User: The target is small ribosomal subunit protein bS6, and the binder is an antibody Fv.

Target: MAKYEILYIIRPNIEEEAKNALVARFDSILTDNGATVVESKDWEKRRLAYEIQDFREGLYHVVNVEANDATALNEFDRLSKINGDILRHMIVKLDA

Starting binder: VH: EVQLVESGGGLVQPGGSLRLSCAASGFTISDAIMHWVRQAPGKGLEWVAATGASSGSTTYADSVKGRFTISADTSKNTAYLQMNSLRAEDTAVYYCARTDYVFFIYEDYWGQGTLVTVSS VL: DIQMTQSPSSLSASVGDRVTITCRASQSIYIFLAWYQQKPGKAPKLLIYSVTFLDSGVPSRFSGSRSGTDFTLTISSLQPEDFATYYCQQYYSGLTFGQGTKVEIK

Backbone model:
Amino acid sequence: MAKYEILYIIRPNIEEEAKNALVARFDSILTDNGATVVESKDWEKRRLAYEIQDFREGLYHVVNVEANDATALNEFDRLSKINGDILRHMIVKLDA
Amino acid sequence: EVQLVESGGGLVQPGGSLRLSCAASGFTISDAIMHWVRQAPGKGLEWVAATGASSGSTTYADSVKGRFTISADTSKNTAYLQMNSLRAEDTAVYYCARTDYVFFIYEDYWGQGTLVTVSS
Amino acid sequence: DIQMTQSPSSLSASVGDRVTITCRASQSIYIFLAWYQQKPGKAPKLLIYSVTFLDSGVPSRFSGSRSGTDFTLTISSLQPEDFATYYCQQYYSGLTFGQGTKVEIK
């Protein structure tokens, strides 16, 4: 069982209901492809971002995932790349 | 090609002032966050200051607050560090560095540095 | 306010050795960690951003990993050009460098 942390950034002017549906859909992509979502949460920006107002705006979301193989992560990666509301995503494999 | 060229370093007495310049080419600084990072002789890296060149927002390390001022002139594509009330512990090579205007703030390009020596 | 405790402060190694360098953050910084290489008389060079992603042109013998607040830079087979000082940096809140690890020839 491998552990992953996913960070993805959603465009800032998305409506709240649409943002919630997007997050739920991308959590389901992971679970439908054999992964366990351990935690899925919004991330608050940190002090540097507030002090230097040039930090690129967006809604940051963090997902902690456990999986036996890369199937779910590869599907998440593929669908994130073609989604117009996801500005950037990063998938980081963690040590146990 | 991204280039950052620092200038303005030199020998100065304690209590004195210097102004460092960082001329940028290969990108527009209004699209970036500009940094100064210093390294005392034989020591590690210490972040000093950053500015969003478009917004004019600034932030400073506690060790230099009130004495140093970072700024940018987008028309000259140049960042500056005004250093006042200099102390011996400010002796260092001062590097200019940038963060591309993206979601994460790490320094992807660095200049070669300019030496500031503060001694009597 | 986030402290990065880097270890060891120096190490000696031979060409071909596997080298590991660690940084511990004083609090969670998620994936907001970079590694830099600095050779004597030169500016630092970005190696790795966001824990695991190699900057353009960085050889694949370099890798990064994370376990909680512990971060590791690994050089799988040390080459002559890898003798340098390595710094970690957090960019979660403020910008803080570790104190550096000097990798020296044995």

Where is the site?

Advisor: It spans target strands bearing L7, I9 and M90, plus loops around W43–E57 and the C-terminus. HC and LC mark the binder's heavy and light chains, each numbered sequentially. All structures and binding effects here are computed, not measured.

User: Should I expect HC I33→Y with LC F53→Y to leave binding intact, or change it?

Advisor: Change it, much for the worse, by prediction. HC I33 in CDR-H1 rests on target I52, and LC F53 in CDR-L2 on target M90. The variant has no reliable pose, so neither tyrosine can be singled out.

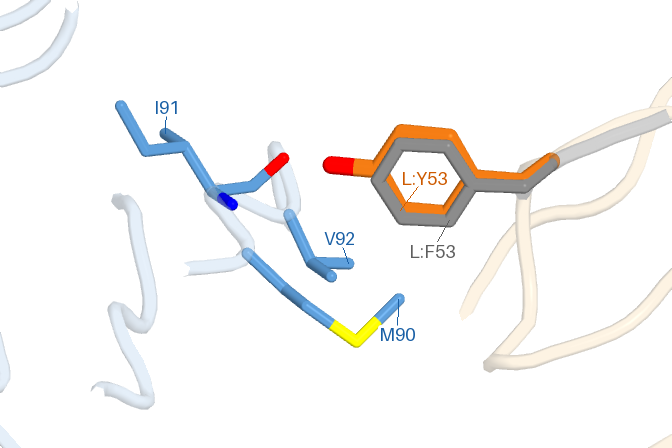
LC F53→Y overlaid on the earlier pose near M90, I91 and V92, with the old side chain gray, the new orange and the target blue. In every panel, a dashed line is a polar contact in that particular model; the text follows the consensus of the predictions, so the two can differ.

User: Is binding better after LC F32→Y and LC Y92→F?

Advisor: No, it's predicted to be far worse. LC F32 in CDR-L1 contacts target L7 and W43, while LC Y92 in CDR-L3 hydrogen-bonds to W43. One ring gains a hydroxyl and the other loses one, but without a trustworthy pose the cause is unclear.

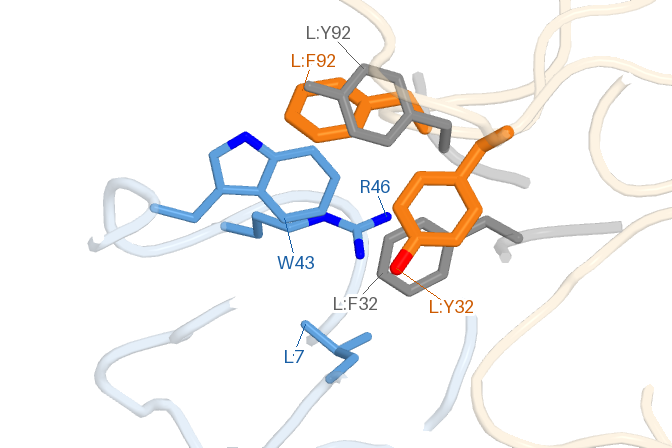
LC F32→Y and Y92→F with target L7, W43 and R46.

User: I'm thinking about LC F53→L. Worth it?

Advisor: Probably not; predicted binding falls sharply. The new pose is uncertain, but leucine may cover target M90 less well than a flat aromatic ring.

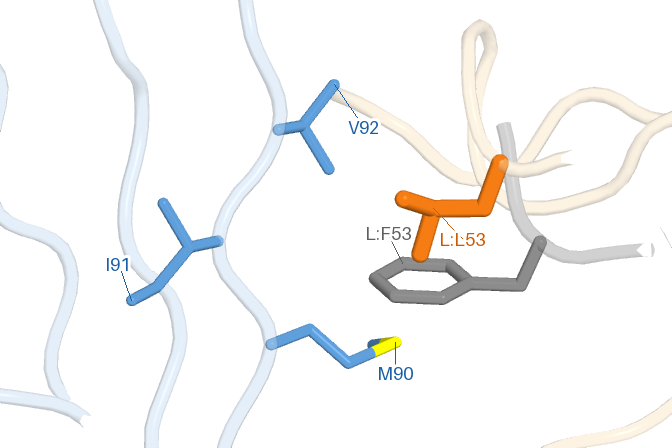
LC F53→L with target M90, I91 and V92.

User: Should I expect HC A53→V with HC F103→Y to change binding?

Advisor: Yes, for the worse, the predictions say. HC A53 in CDR-H2 grazes target D54, and HC F103 in CDR-H3 lies against target I9, R56 and L87. Either larger side chain might fit poorly, but no dependable pose emerges.

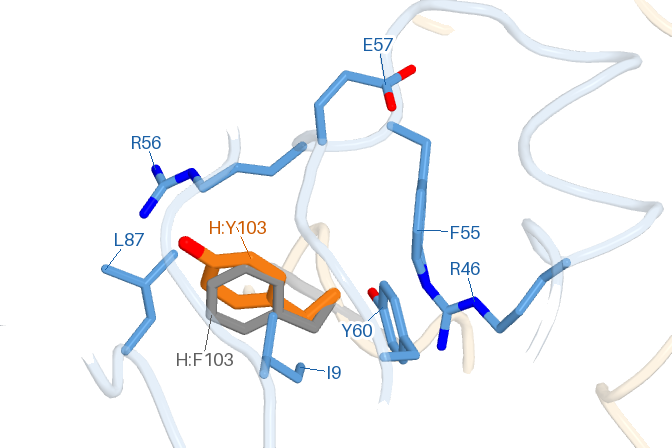
HC F103→Y with target I9, R56, Y60 and L87.

User: Is binding better after LC Y30→R and LC F53→Y?

Advisor: Better, yes, as modelled. In CDR-L1, LC R30 trades the tyrosine's contact with target W43 for a salt bridge to E5, despite the like charge of nearby K41. LC Y53 keeps target M90 and adds a hydrogen bond to the I91 backbone. Either could help, and this design becomes the template.

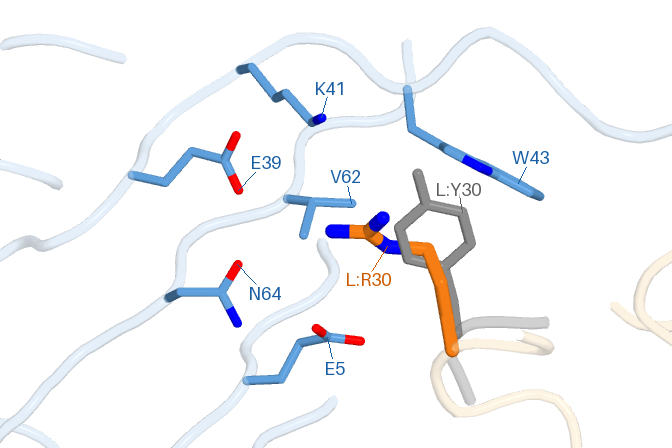
LC Y30→R with target E5, E39, K41 and W43.

User: Is LC T52→I worth making?

Advisor: Probably not; binding is predicted to fall. This CDR-L2 threonine only skims target I91, V92 and K93. Isoleucine settles against V92, so the contacts don't explain the loss.

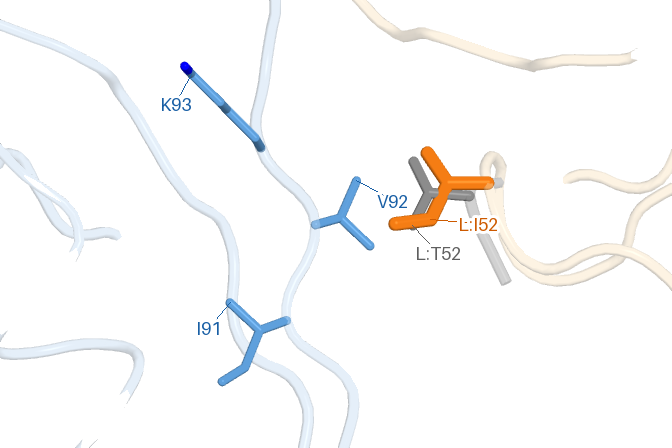
LC T52→I with target I91, V92 and K93.

User: Would HC S57→F with HC F103→M leave binding intact?

Advisor: No, a large loss is predicted. HC S57 in CDR-H2 sits against target I52, and HC F103 now contacts target Y60 too. Added bulk at the first or a missing ring at the second could matter, but the pose is too uncertain to tell.

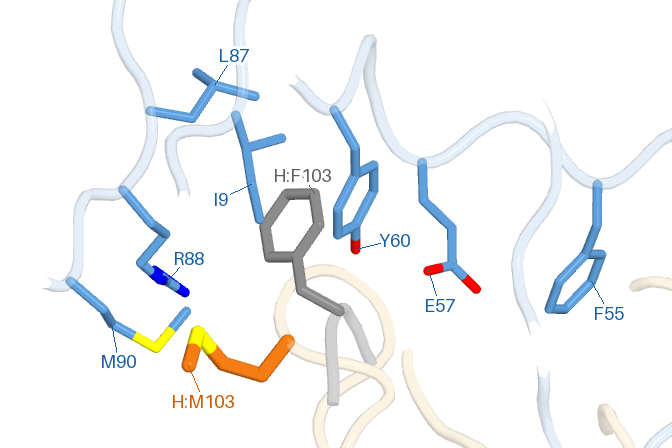
HC F103→M with target I9, Y60 and L87.

User: Is binding better after LC Y49→S and LC V51→R?

Advisor: No, it's far worse in the predictions. Framework LC Y49 covers target M90, and LC V51 in CDR-L2 meets target V92. No reliable pose remains, plausibly because polar side chains suit this hydrophobic patch poorly.

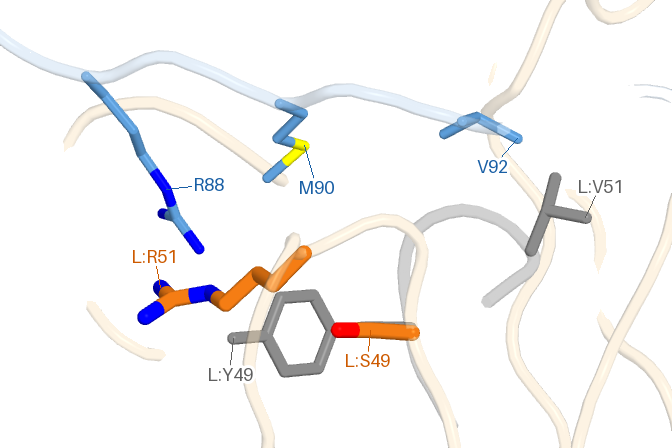
LC Y49→S and V51→R overlaid on the earlier pose, with target R88, M90 and V92.

User: What about LC R30→L with LC L95→F? Worth it?

Advisor: Probably not; weaker binding is expected. LC L30 touches target W43 but gives up the E5 salt bridge, and LC I31 loses target L7. LC position 95 in CDR-L3 makes no lasting target contact either way, so the lost charge is the likelier cause.

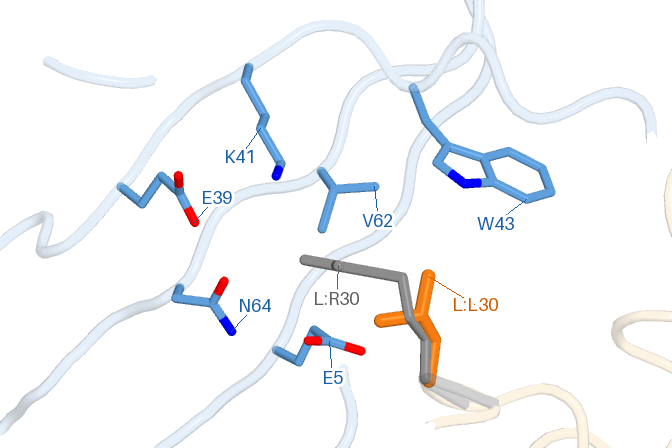
LC R30→L with target E5, E39, K41 and W43.

User: Should I expect LC Y92→A to leave binding intact, or change it?

Advisor: Change it, for the better, by prediction. The template's tyrosine leans on target W43, whereas alanine merely brushes R46. LC R30 gains a salt bridge to target E39, so removing the ring may let the light chain settle more favorably. This is the new template.

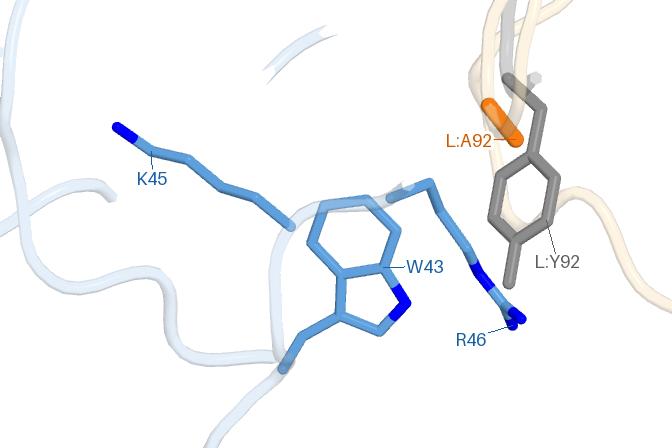
LC Y92→A with target W43, K45 and R46.

User: Is binding better after HC T59→H and HC F103→M?

Advisor: No, it's modelled as worse. In CDR-H2, histidine loses the threonine's hydrogen bond to target E51 and its contact with L48. Methionine keeps target I9 and R56 but not L87. The backbone of HC A53–S55 also lets go of target D54. Either change could be responsible.

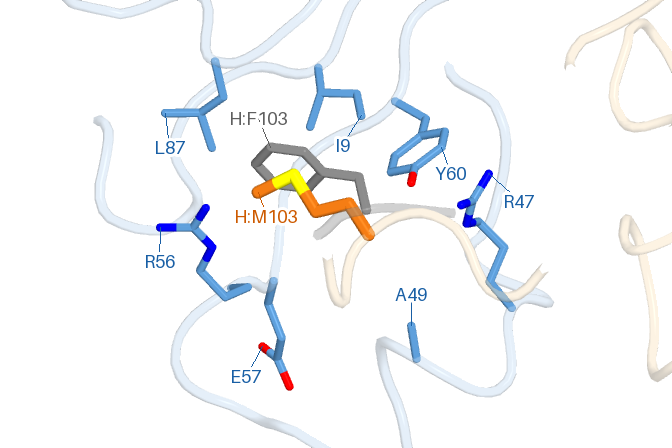
HC F103→M with target I9, R56, Y60 and L87.

User: I'm considering HC A53→S with LC Y53→F. Worth it?

Advisor: Not for binding; little difference is expected. HC S53 keeps the backbone hydrogen bond to target D54. LC F53 still covers target M90 but loses the bond to I91, suggesting that the ring matters more than its hydroxyl. The template keeps its alanine and tyrosine.

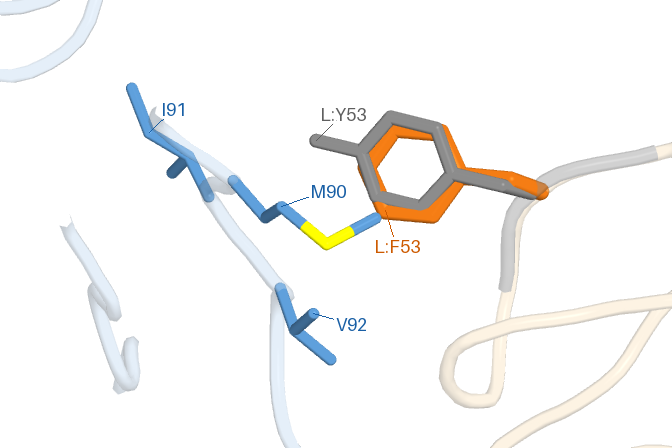
LC Y53→F with target M90, I91 and V92.

User: Should I expect HC I33→Y alone to change binding?

Advisor: Yes, for the worse, as computed. Tyrosine leaves target I52 for F55, hydrogen-bonding to its backbone. Meanwhile HC A53 and S54 lose their backbone bonds to target D54, so the larger ring may displace CDR-H2.

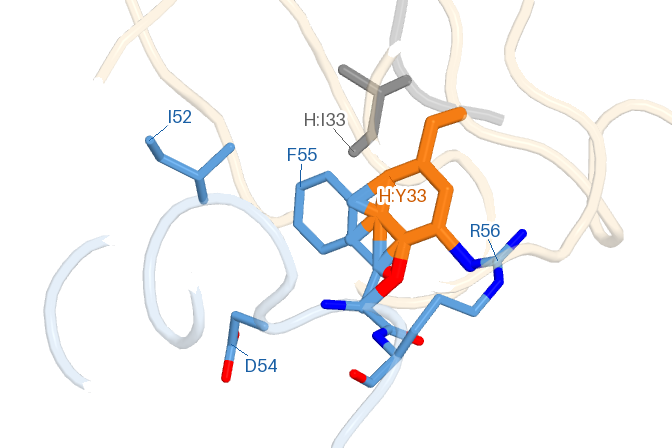
HC I33→Y with target I52, D54 and F55.

User: Is binding better after HC Y101→D and HC F104→L?

Advisor: Better, yes, by prediction. In CDR-H3, HC Y101 has no consistent target contact, while aspartate forms a salt bridge with target R88. HC F104 lies against target L7, I9, R88 and M90, whereas leucine only grazes F55 and R88. The charge pair may outweigh the lost packing, though neither change is isolated. Both enter the template.

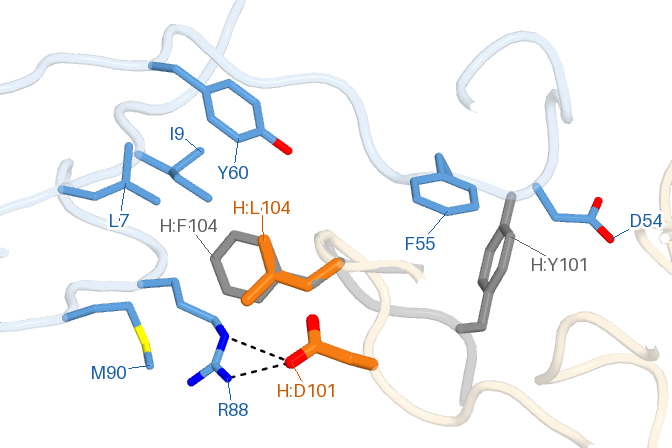
HC Y101→D and F104→L with target L7, I9, R88 and M90.

User: Is HC G52→D worth making?

Advisor: Not for binding, which is predicted to stay about level. This CDR-H2 glycine skims target I52 and D54; aspartate contacts F55 and forms a salt bridge with R56. The cost of shedding water from the charges may cancel the gain. The template stands.

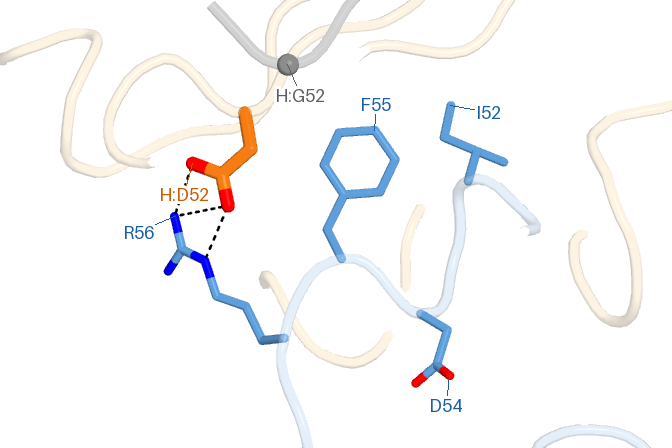
HC G52→D with target I52, D54, F55 and R56.

User: Should I expect HC G52→D together with HC S57→G to change binding?

Advisor: No, they should leave predicted binding roughly intact. Aspartate again pairs with target R56, while glycine gives up the serine's contact with target I52 and hydrogen bond to the Q53 backbone. Those serine contacts seem dispensable here. Neither change is kept.

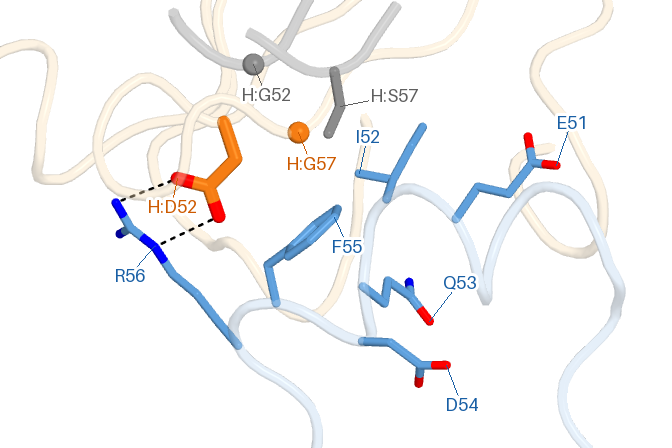
HC G52→D and S57→G with target I52, Q53, F55 and R56.

User: Is binding better after LC S50→Y?

Advisor: No, it's predicted to be far worse. This CDR-L2 serine lightly touches target M90 and V92, and tyrosine presses against M90. The contacts don't account for the drop, though a ring may crowd a spot already served by LC Y49 and Y53.

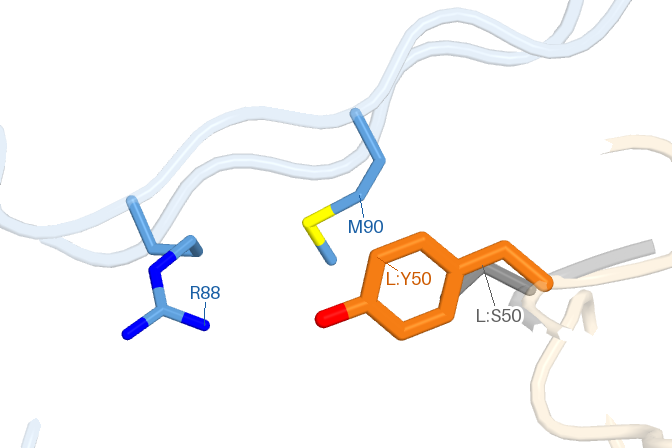
LC S50→Y with target R88 and M90.

User: I'm thinking about HC T99→V with HC I105→E. Worth it?

Advisor: Not for binding; no real shift is expected. Both are in CDR-H3, where position 99 has no stable target contact either way. Glutamate exchanges the isoleucine's contact with target F55 for a salt bridge to K45 and a hydrogen bond to the L48 backbone, apparently an even trade. The template stays.

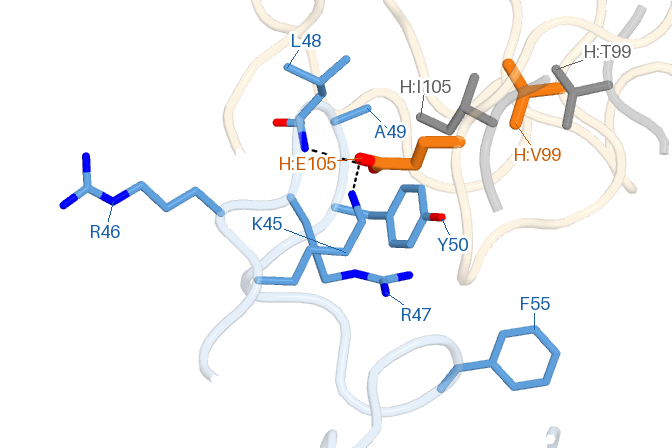
HC T99→V and I105→E with target K45, L48 and F55.

User: Which design comes out best overall?

Advisor: The one carrying HC Y101→D and F104→L with LC Y30→R, F53→Y and Y92→A. Its predicted binding is far better than the start's, and its interface is modelled with confidence.

Final binder: VH: EVQLVESGGGLVQPGGSLRLSCAASGFTISDAIMHWVRQAPGKGLEWVAATGASSGSTTYADSVKGRFTISADTSKNTAYLQMNSLRAEDTAVYYCARTDDVFLIYEDYWGQGTLVTVSS VL: DIQMTQSPSSLSASVGDRVTITCRASQSIRIFLAWYQQKPGKAPKLLIYSVTYLDSGVPSRFSGSRSGTDFTLTISSLQPEDFATYYCQQYASGLTFGQGTKVEIK

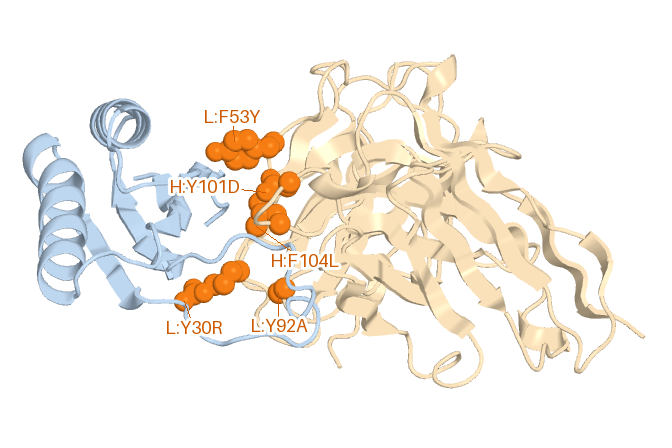
The whole final complex, with the target pale blue, the binder pale orange and the changed side chains as orange spheres.

User: What does this target want from a binder?

Advisor: The predictions favor hydrophobic cover for its strands, with matching charges alongside. LC I31, F32, Y49, V51 and an aromatic ring at LC 53 cover target L7, W43, M90 and V92, while HC F103 meets I9 and L87. The best design pairs LC R30 and framework LC R66 with target E5, and HC D101 with R88, though both new charges arrive alongside other changes. HC I33 rests on target I52 and F55, and the backbone of HC A53–S55 holds D54.

They also favor small side chains at LC 50 and LC 92, and disfavor tyrosine at HC 33, isoleucine at LC 52 and leucine at LC 53. Replacing HC F103 looks risky, although that evidence comes only from paired changes. Extra contacts are no guarantee: designs adding salt bridges to target R56 or K45 bring no predicted gain.